Sequence changes in a nanobody against the ligand-binding domain of a bacterial AsnC/Lrp regulator

A histidine on a helix is the most distinctive residue of this site, set among aliphatic neighbours and close to a strand rich in acidic side chains. The target is the ligand-binding domain of a bacterial AsnC/Lrp-family transcription regulator, and the binder is a nanobody. The structures and the rankings described here all come from computation; no experiment has yet tested any of them.

Target sequence: MATKAYILIKVKAGRTKDVLQALKRLAGVEQAHSCFGRPDIIMFITVGDERALSDVVITKIHQVEGVEETDTHIVADT

Starting nanobody, the first template: QVQLVESGGGLVQPGGSLRLSCAASGISIKNAPPGWYRQAPGKQRELVARSLTEGNIDYADSVKGRFTISRDNDKSTVYLQMNSLKPEDTAVYYCNILYSVGGGSRYRSSWGQGTQVTVSS

Predicted complex (target, then binder):
Amino acid sequence: MATKAYILIKVKAGRTKDVLQALKRLAGVEQAHSCFGRPDIIMFITVGDERALSDVVITKIHQVEGVEETDTHIVADT
Amino acid sequence: QVQLVESGGGLVQPGGSLRLSCAASGISIKNAPPGWYRQAPGKQRELVARSLTEGNIDYADSVKGRFTISRDNDKSTVYLQMNSLKPEDTAVYYCNILYSVGGGSRYRSSWGQGTQVTVSS
Repeated sequence: MATKAYILIKVKAGRTKDVLQALKRLAGVEQAHSCFGRPDIIMFITVGDERALSDVVITKIHQVEGVEETDTHIVADT
Repeated sequence: QVQLVESGGGLVQPGGSLRLSCAASGISIKNAPPGWYRQAPGKQRELVARSLTEGNIDYADSVKGRFTISRDNDKSTVYLQMNSLKPEDTAVYYCNILYSVGGGSRYRSSWGQGTQVTVSS
């Protein structure tokens, strides 16, 4: 069963546009938007399971230069 | 304040070995999965090796069987053993500590300044 999550992302000042473009290229990303205020970017992602979600966050999102923090909220369907 | 200092880089011939070290201060690495990334000139930073939370290790395909990540939690130090080095391994190598705040759903990144590895005849 697929895992869906909202990921709130803090980025280094001045990096929001570049980080947003890089995040949109990741597999499973359904939406990504920059925000005024906090967070800097909110992203909605669908992946195969929670292990795949952890892998994307740890190895793919945090690999993007300028990503400082992530806060992952797994969708609770009940 | 979390700080990471890499060391152990240098010039080495193809087929040689190097051991990189990353000394972490301001955090216990016991609870923070460490990783190594590299960036060659004109290229994007890429994953080399990362410890995952369940003891699994994610290696880039290009380094599997040649590189080994390890750690010494008592010394707060992360290592990368690099064997059978090739010219394409030439890059600045960065240590990354990705640590959880709030029980594993929130992560922060800390990066070192990097150490140069050059593999050439």

Residues are numbered sequentially along each chain. In the starting model, CDR3 of the nanobody does most of the work. The backbones of its Ser105, Tyr107 and Ser109 hydrogen-bond to the backbones of target Thr72, Thr70 and Glu68. Between them, binder Arg106 and Arg108 form salt bridges with target Asp71 and Glu69. Binder Leu98 and Tyr107 cover target Ile58 and His62 on the helix, and CDR2 adds Arg50 against Ile58 and Glu54 in a salt bridge with target Arg51. Framework Tyr37 rests on target Gln63.

The first mutant carries Arg106 to Gln in CDR3. The arginine lies against target Asp71 and forms a salt bridge with it. In silico, the mutant performs on a par with the template, which stays unchanged. Gln106 still lies against Asp71 and hydrogen-bonds to it. A neutral polar side chain probably keeps enough of the interaction to offset the lost charge pairing.

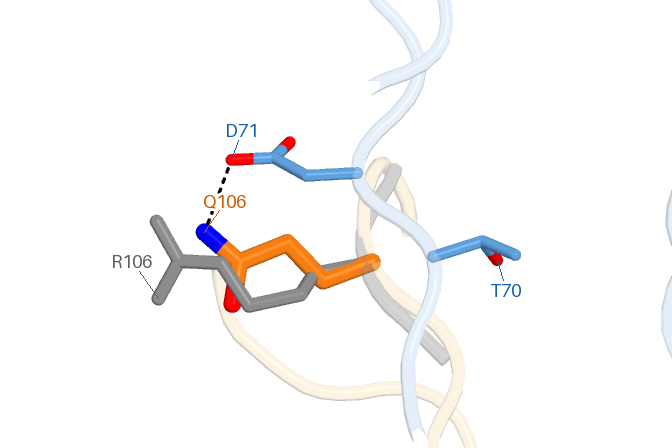
Close-up of Arg106 to Gln, with the old side chain in gray, the new one in orange and target residues Thr70 and Asp71 in blue. In every panel, a dashed line is a polar contact in that particular model; the text goes by what most predictions agree on, which may be fewer bonds.

The next replacement is Tyr107 to Asn, also in CDR3. The tyrosine covers target Val57, Ile58 and His62, while its backbone bonds to that of Thr70. This mutant neither outperforms nor underperforms the template in silico, and it is not carried forward. Asn107 retains the backbone bond and the contact with His62 but leaves Val57 and Ile58. The smaller, polar side chain likely offers less to the aliphatic residues, a loss the ranking does not register.

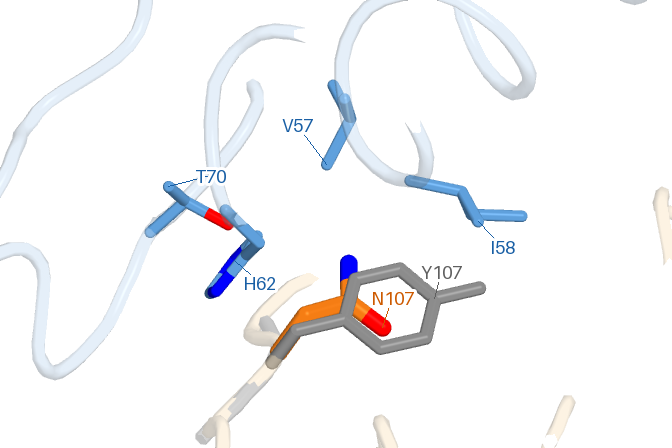
Close-up of Tyr107 to Asn, with target residues Val57, Ile58, His62 and Thr70.

Ser109 to Pro follows, near the end of CDR3, where the serine contributes a backbone-to-backbone hydrogen bond with target Glu68. The mutant matches the template in silico, and the template stands. Pro109 sits against Glu68 without the hydrogen bond. Proline has no backbone N–H to donate, which may be why the bond disappears, and the new contact may compensate.

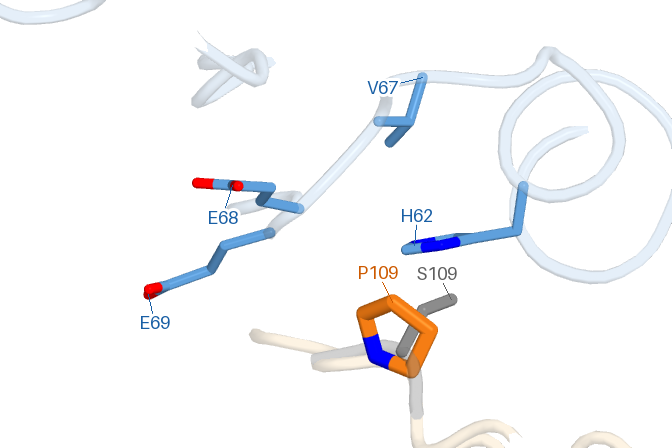
Close-up of Ser109 to Pro, with target residues His62, Val67, Glu68 and Glu69.

Position 107 is then changed from Tyr107 to Leu, in place of the aromatic ring that covers target Val57, Ile58 and His62. The mutant outperforms the template in silico by a clear margin, and Leu107 is carried forward. Its backbone bond to Thr70 remains, but the side-chain packing is no longer seen, and the backbone bond between binder Ser105 and target Thr72 is lost as well. The listed contacts therefore do not explain the gain.

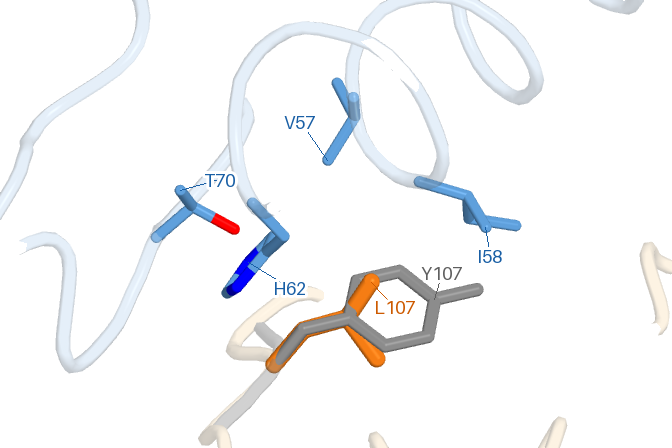
Close-up of Tyr107 to Leu, with target residues Val57, Ile58, His62 and Thr70.

A double mutant of the Leu107 template combines Arg108 to Tyr with Ser109 to Thr. Arg108 packs against target Glu69 and forms a salt bridge with it; Ser109 now hydrogen-bonds to target His62 in addition to its backbone bond with Glu68. The pair underperforms the template heavily in silico and is dropped. The model gives no reliable placement for either new side chain. Losing the positive charge facing Glu69 is a plausible contributor, but the two replacements are not separated.

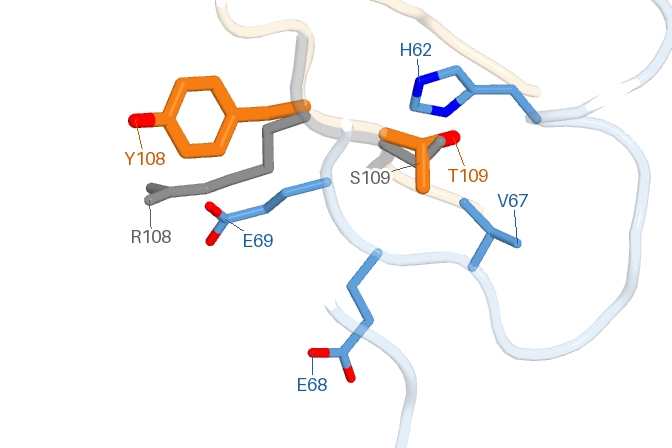
Close-up of Ser109 to Thr and Arg108 to Tyr, with target residues His62, Val67, Glu68 and Glu69.

Another double mutant joins Asn56 to Ile in CDR2 with Arg108 to Asp in CDR3. Asn56 makes only marginal contact with target Arg51, whereas Arg108 holds its salt bridge with Glu69. In silico this mutant falls far short of the template, which is retained. No trustworthy arrangement of the interface emerges. An aspartate facing Glu69 would set like charges against each other, a likely part of the problem, although the share due to Ile56 is unknown.

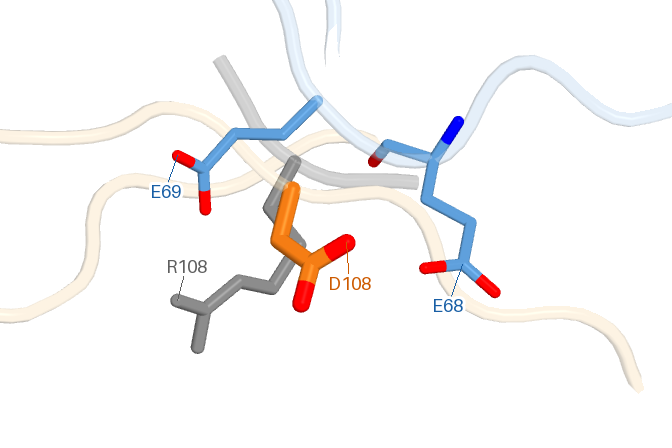
Close-up of Arg108 to Asp, laid onto the earlier design's pose, with target residues Glu68 and Glu69.

Ser109 to Leu is examined next as a single replacement. The serine it removes hydrogen-bonds to target His62 and, through its backbone, to Glu68. The mutant underperforms by a wide margin in silico, so Ser109 stays. Because the predicted pose is unreliable, no new contacts can be assigned to Leu109, and the cause remains open.

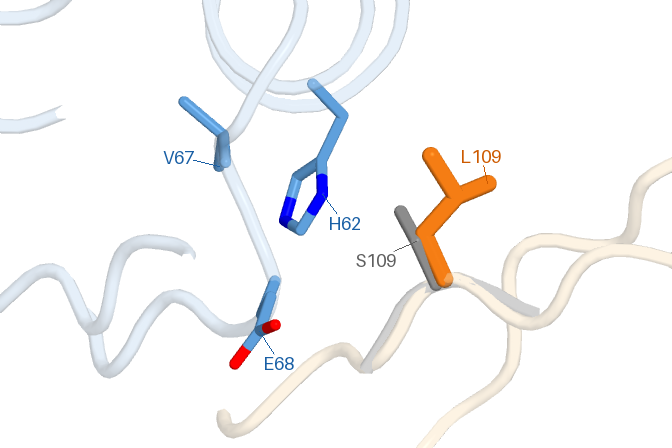
Close-up of Ser109 to Leu, with target residues His62, Val67 and Glu68.

At the start of CDR3, Leu98 to Gln alters a side chain that packs against target Ile58 and His62. Here too the mutant underperforms strongly in silico, and the template is unchanged. The model cannot place Gln98 with confidence. A polar amide is probably a poor substitute for an aliphatic side chain beside Ile58.

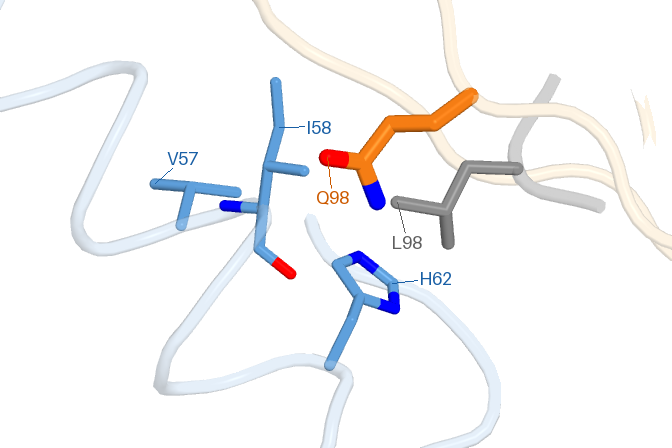
Close-up of Leu98 to Gln, with target residues Val57, Ile58 and His62.

The following mutant pairs Pro33 to Val in CDR1 with Ser105 to Leu in CDR3. Pro33 has no lasting contact with the target, while the side chain of Ser105 hydrogen-bonds to target Asp71 and to the backbone of Thr72. This mutant outperforms the template by a large margin in silico, and both replacements are carried forward. Leu105 packs on target Thr72 and Ile74 and forms a backbone-to-backbone bond with Thr72; Val33 just reaches Ile58. Elsewhere, binder Arg45 meets target Glu65, and Arg50 moves from Ile58 to Thr59 and hydrogen-bonds to Gln63. New apolar contact with Ile74 probably helps, though the effects of the two replacements cannot be told apart.

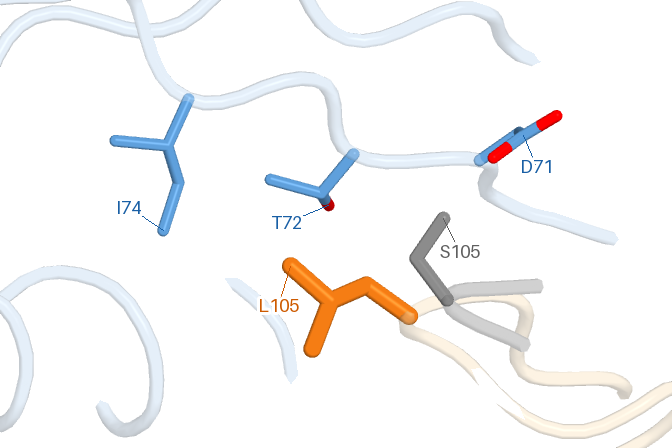
Close-up of Ser105 to Leu, with target residues Asp71, Thr72 and Ile74.

Asn56 to Asp returns to CDR2, at a residue that has no stable contact with the target in the new template. The mutant is indistinguishable from the template in silico, and Asn56 is kept. Asp56 makes no stable contact either, so the added negative charge probably has little nearby to act on.

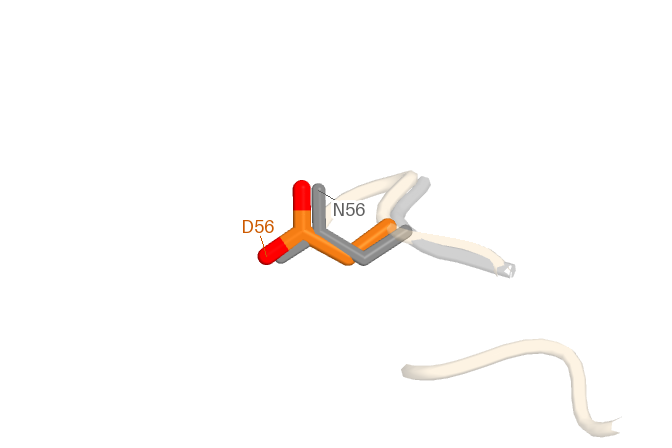
Close-up of Asn56 to Asp, where no target residue is close enough to be drawn.

Two CDR3 replacements come together in the next mutant, Leu98 to Tyr and Leu105 to Met. Leu98 covers target Ile58 and His62; Leu105 packs on Thr72 and Ile74 and bonds to Thr72 through its backbone. The double mutant underperforms severely in silico and is not adopted. Neither new side chain has a dependable position, and the bulk of Tyr98 may be hard to accommodate, but this result alone does not say which replacement is responsible.

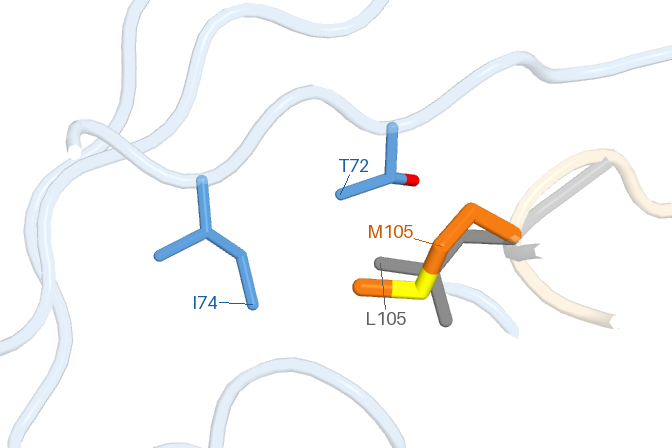
Close-up of Leu105 to Met, with target residues Thr72 and Ile74.

Val101 to Leu tests the middle of CDR3, where the valine lacks any stable target contact. In silico the mutant ranks level with the template, which remains in place. Leu101 only grazes target Glu69. A slightly larger aliphatic side chain would be expected to gain little from a charged neighbour.

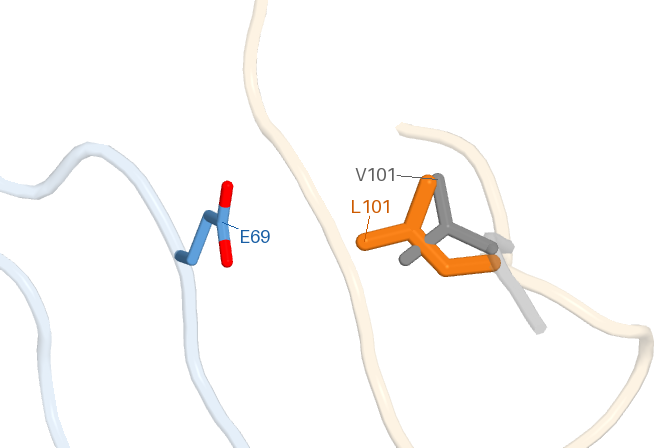
Close-up of Val101 to Leu, with target residue Glu69.

Glu54 to Gln in CDR2 and Ser109 to Tyr in CDR3 form another double mutant. Glu54 no longer has a stable contact in this template, while Ser109 bonds to target His62 and, by its backbone, to Glu68. The mutant underperforms the template badly in silico and is set aside. Tyr109 packs on His62, but both hydrogen bonds of Ser109 are gone, as are the contacts of binder Arg45 with Glu65 and the bond from Arg50 to Gln63. The larger aromatic side chain may disturb this stretch of CDR3, although Gln54 is changed at the same time.

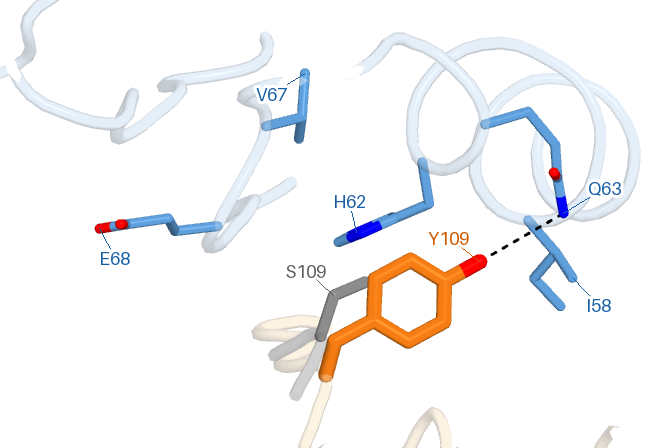
Close-up of Ser109 to Tyr, with target residues Ile58, His62, Gln63, Val67 and Glu68.

Leu105 to Met now appears as a single replacement, at the side chain that packs on target Thr72 and Ile74. The mutant equals the template in silico, and Leu105 is retained. Met105 reproduces both packing contacts and the backbone bond to Thr72, as might be expected of another flexible, apolar side chain. This makes Tyr98 the likelier source of the earlier double mutant's poor ranking.

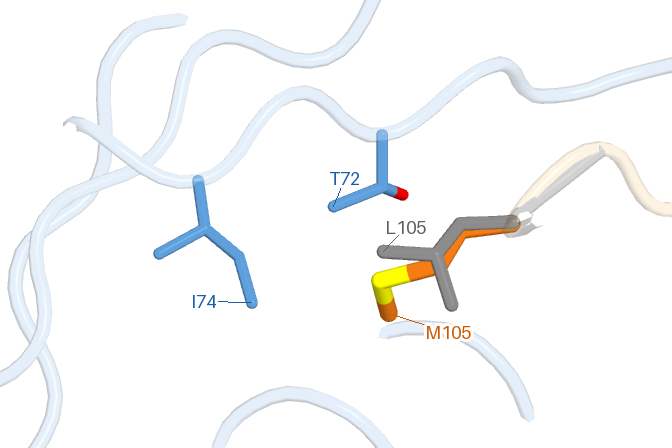
Close-up of Leu105 to Met, with target residues Thr72 and Ile74.

Leu52 to Trp in CDR2 is combined with Leu98 to Tyr in CDR3. Leu52 has slight contact with target Ile58, and Leu98 packs on Ile58 and His62. The mutant lands far below the template in silico, and neither replacement is kept. The predicted interface is again too uncertain to read. Two large aromatic side chains could crowd the surface near Ile58, but their separate contributions are unresolved.

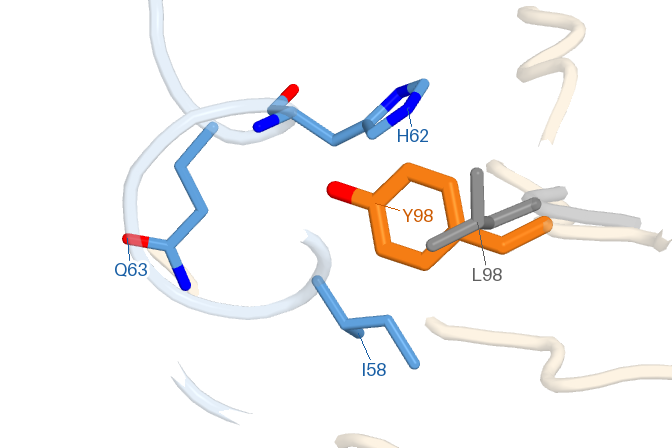
Close-up of Leu98 to Tyr, with target residues Ile58, His62 and Gln63.

Ser109 to Leu is tried again, this time on a template that contains Val33 and Leu105. The serine still bonds to target His62 and, through its backbone, to Glu68. The mutant outperforms this template clearly in silico, and Leu109 is carried forward. The backbone bond to Glu68 persists while the bond to His62 is lost. Binder Leu52 gains packing on Thr59, whereas Arg45 leaves Glu65 and Leu107 leaves His62. The contacts do not account for the gain; the changed outcome suggests that position 109 depends on its surroundings.

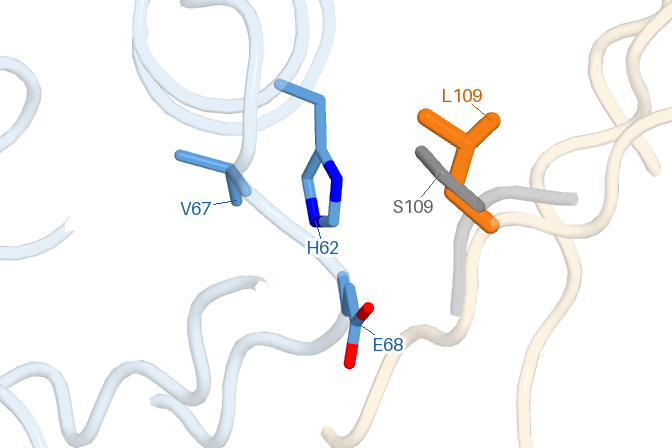
Close-up of Ser109 to Leu, with target residues His62, Val67 and Glu68.

A further double mutant contains Leu98 to Trp and Leu105 to His. The two leucines pack on target Ile58 and His62, and on Thr72 and Ile74, respectively. It underperforms the template by a wide margin in silico, leaving the template as it was. No credible pose supports either new side chain. Trp98 is much bulkier than leucine and His105 more polar, so either could contribute.

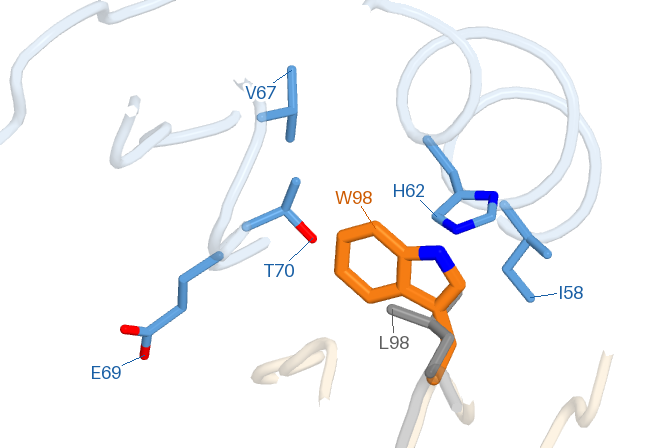
Close-up of Leu98 to Trp, with target residues Ile58, His62, Val67, Glu69 and Thr70.

The best design overall is therefore the template carrying Val33, Leu105, Leu107 and Leu109. It outperforms the starting nanobody by a large margin in silico, and its interface is modelled with confidence.

Best design: QVQLVESGGGLVQPGGSLRLSCAASGISIKNAVPGWYRQAPGKQRELVARSLTEGNIDYADSVKGRFTISRDNDKSTVYLQMNSLKPEDTAVYYCNILYSVGGGLRLRLSWGQGTQVTVSS

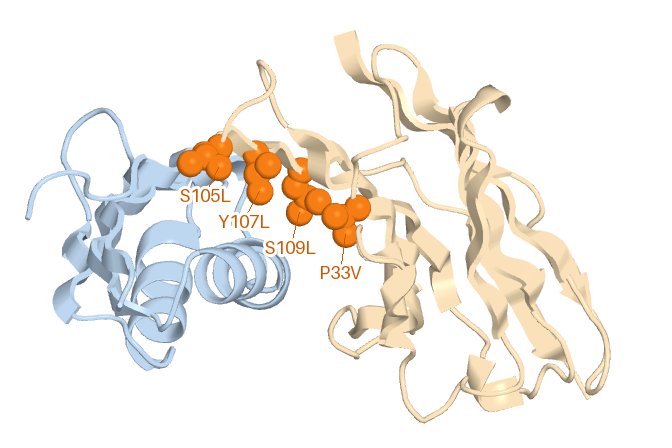
The whole final complex, with the target in pale blue, the binder in pale orange and the side chains that differ from the start as orange spheres.

For this target, the predictions favor a CDR3 whose backbone pairs with the strand from Glu68 to Thr72 while its side chains divide the work. Position 98 favors leucine against Ile58 and His62: glutamine alone ranks far lower, and tyrosine and tryptophan do so in every combination tried. Position 105 favors a flexible apolar side chain, leucine or methionine, on Thr72 and Ile74. Position 108 appears to need arginine opposite Glu69; tyrosine and aspartate both accompany large losses, though never as single replacements. Arg106 also meets the acidic strand, but glutamine is tolerated there in the starting design.

Leucine is favored at 107, for reasons the contacts leave unclear, and at 109 only once Val33 and Leu105 are present. Tyrosine at 109 is best avoided, with the caution that it was tested alongside another change. In the other loops, Val33, Arg50 and Leu52 complete the modelled contact with Ile58, Thr59 and Gln63, although the value of Val33 by itself is unknown. Positions 56 and 101 offer little leverage in the conservative changes tried. Overall, the predictions favor aliphatic side chains toward the helix and Ile74, positive charge toward Glu69 and Asp71, and caution with bulky aromatic or polar replacements at position 98.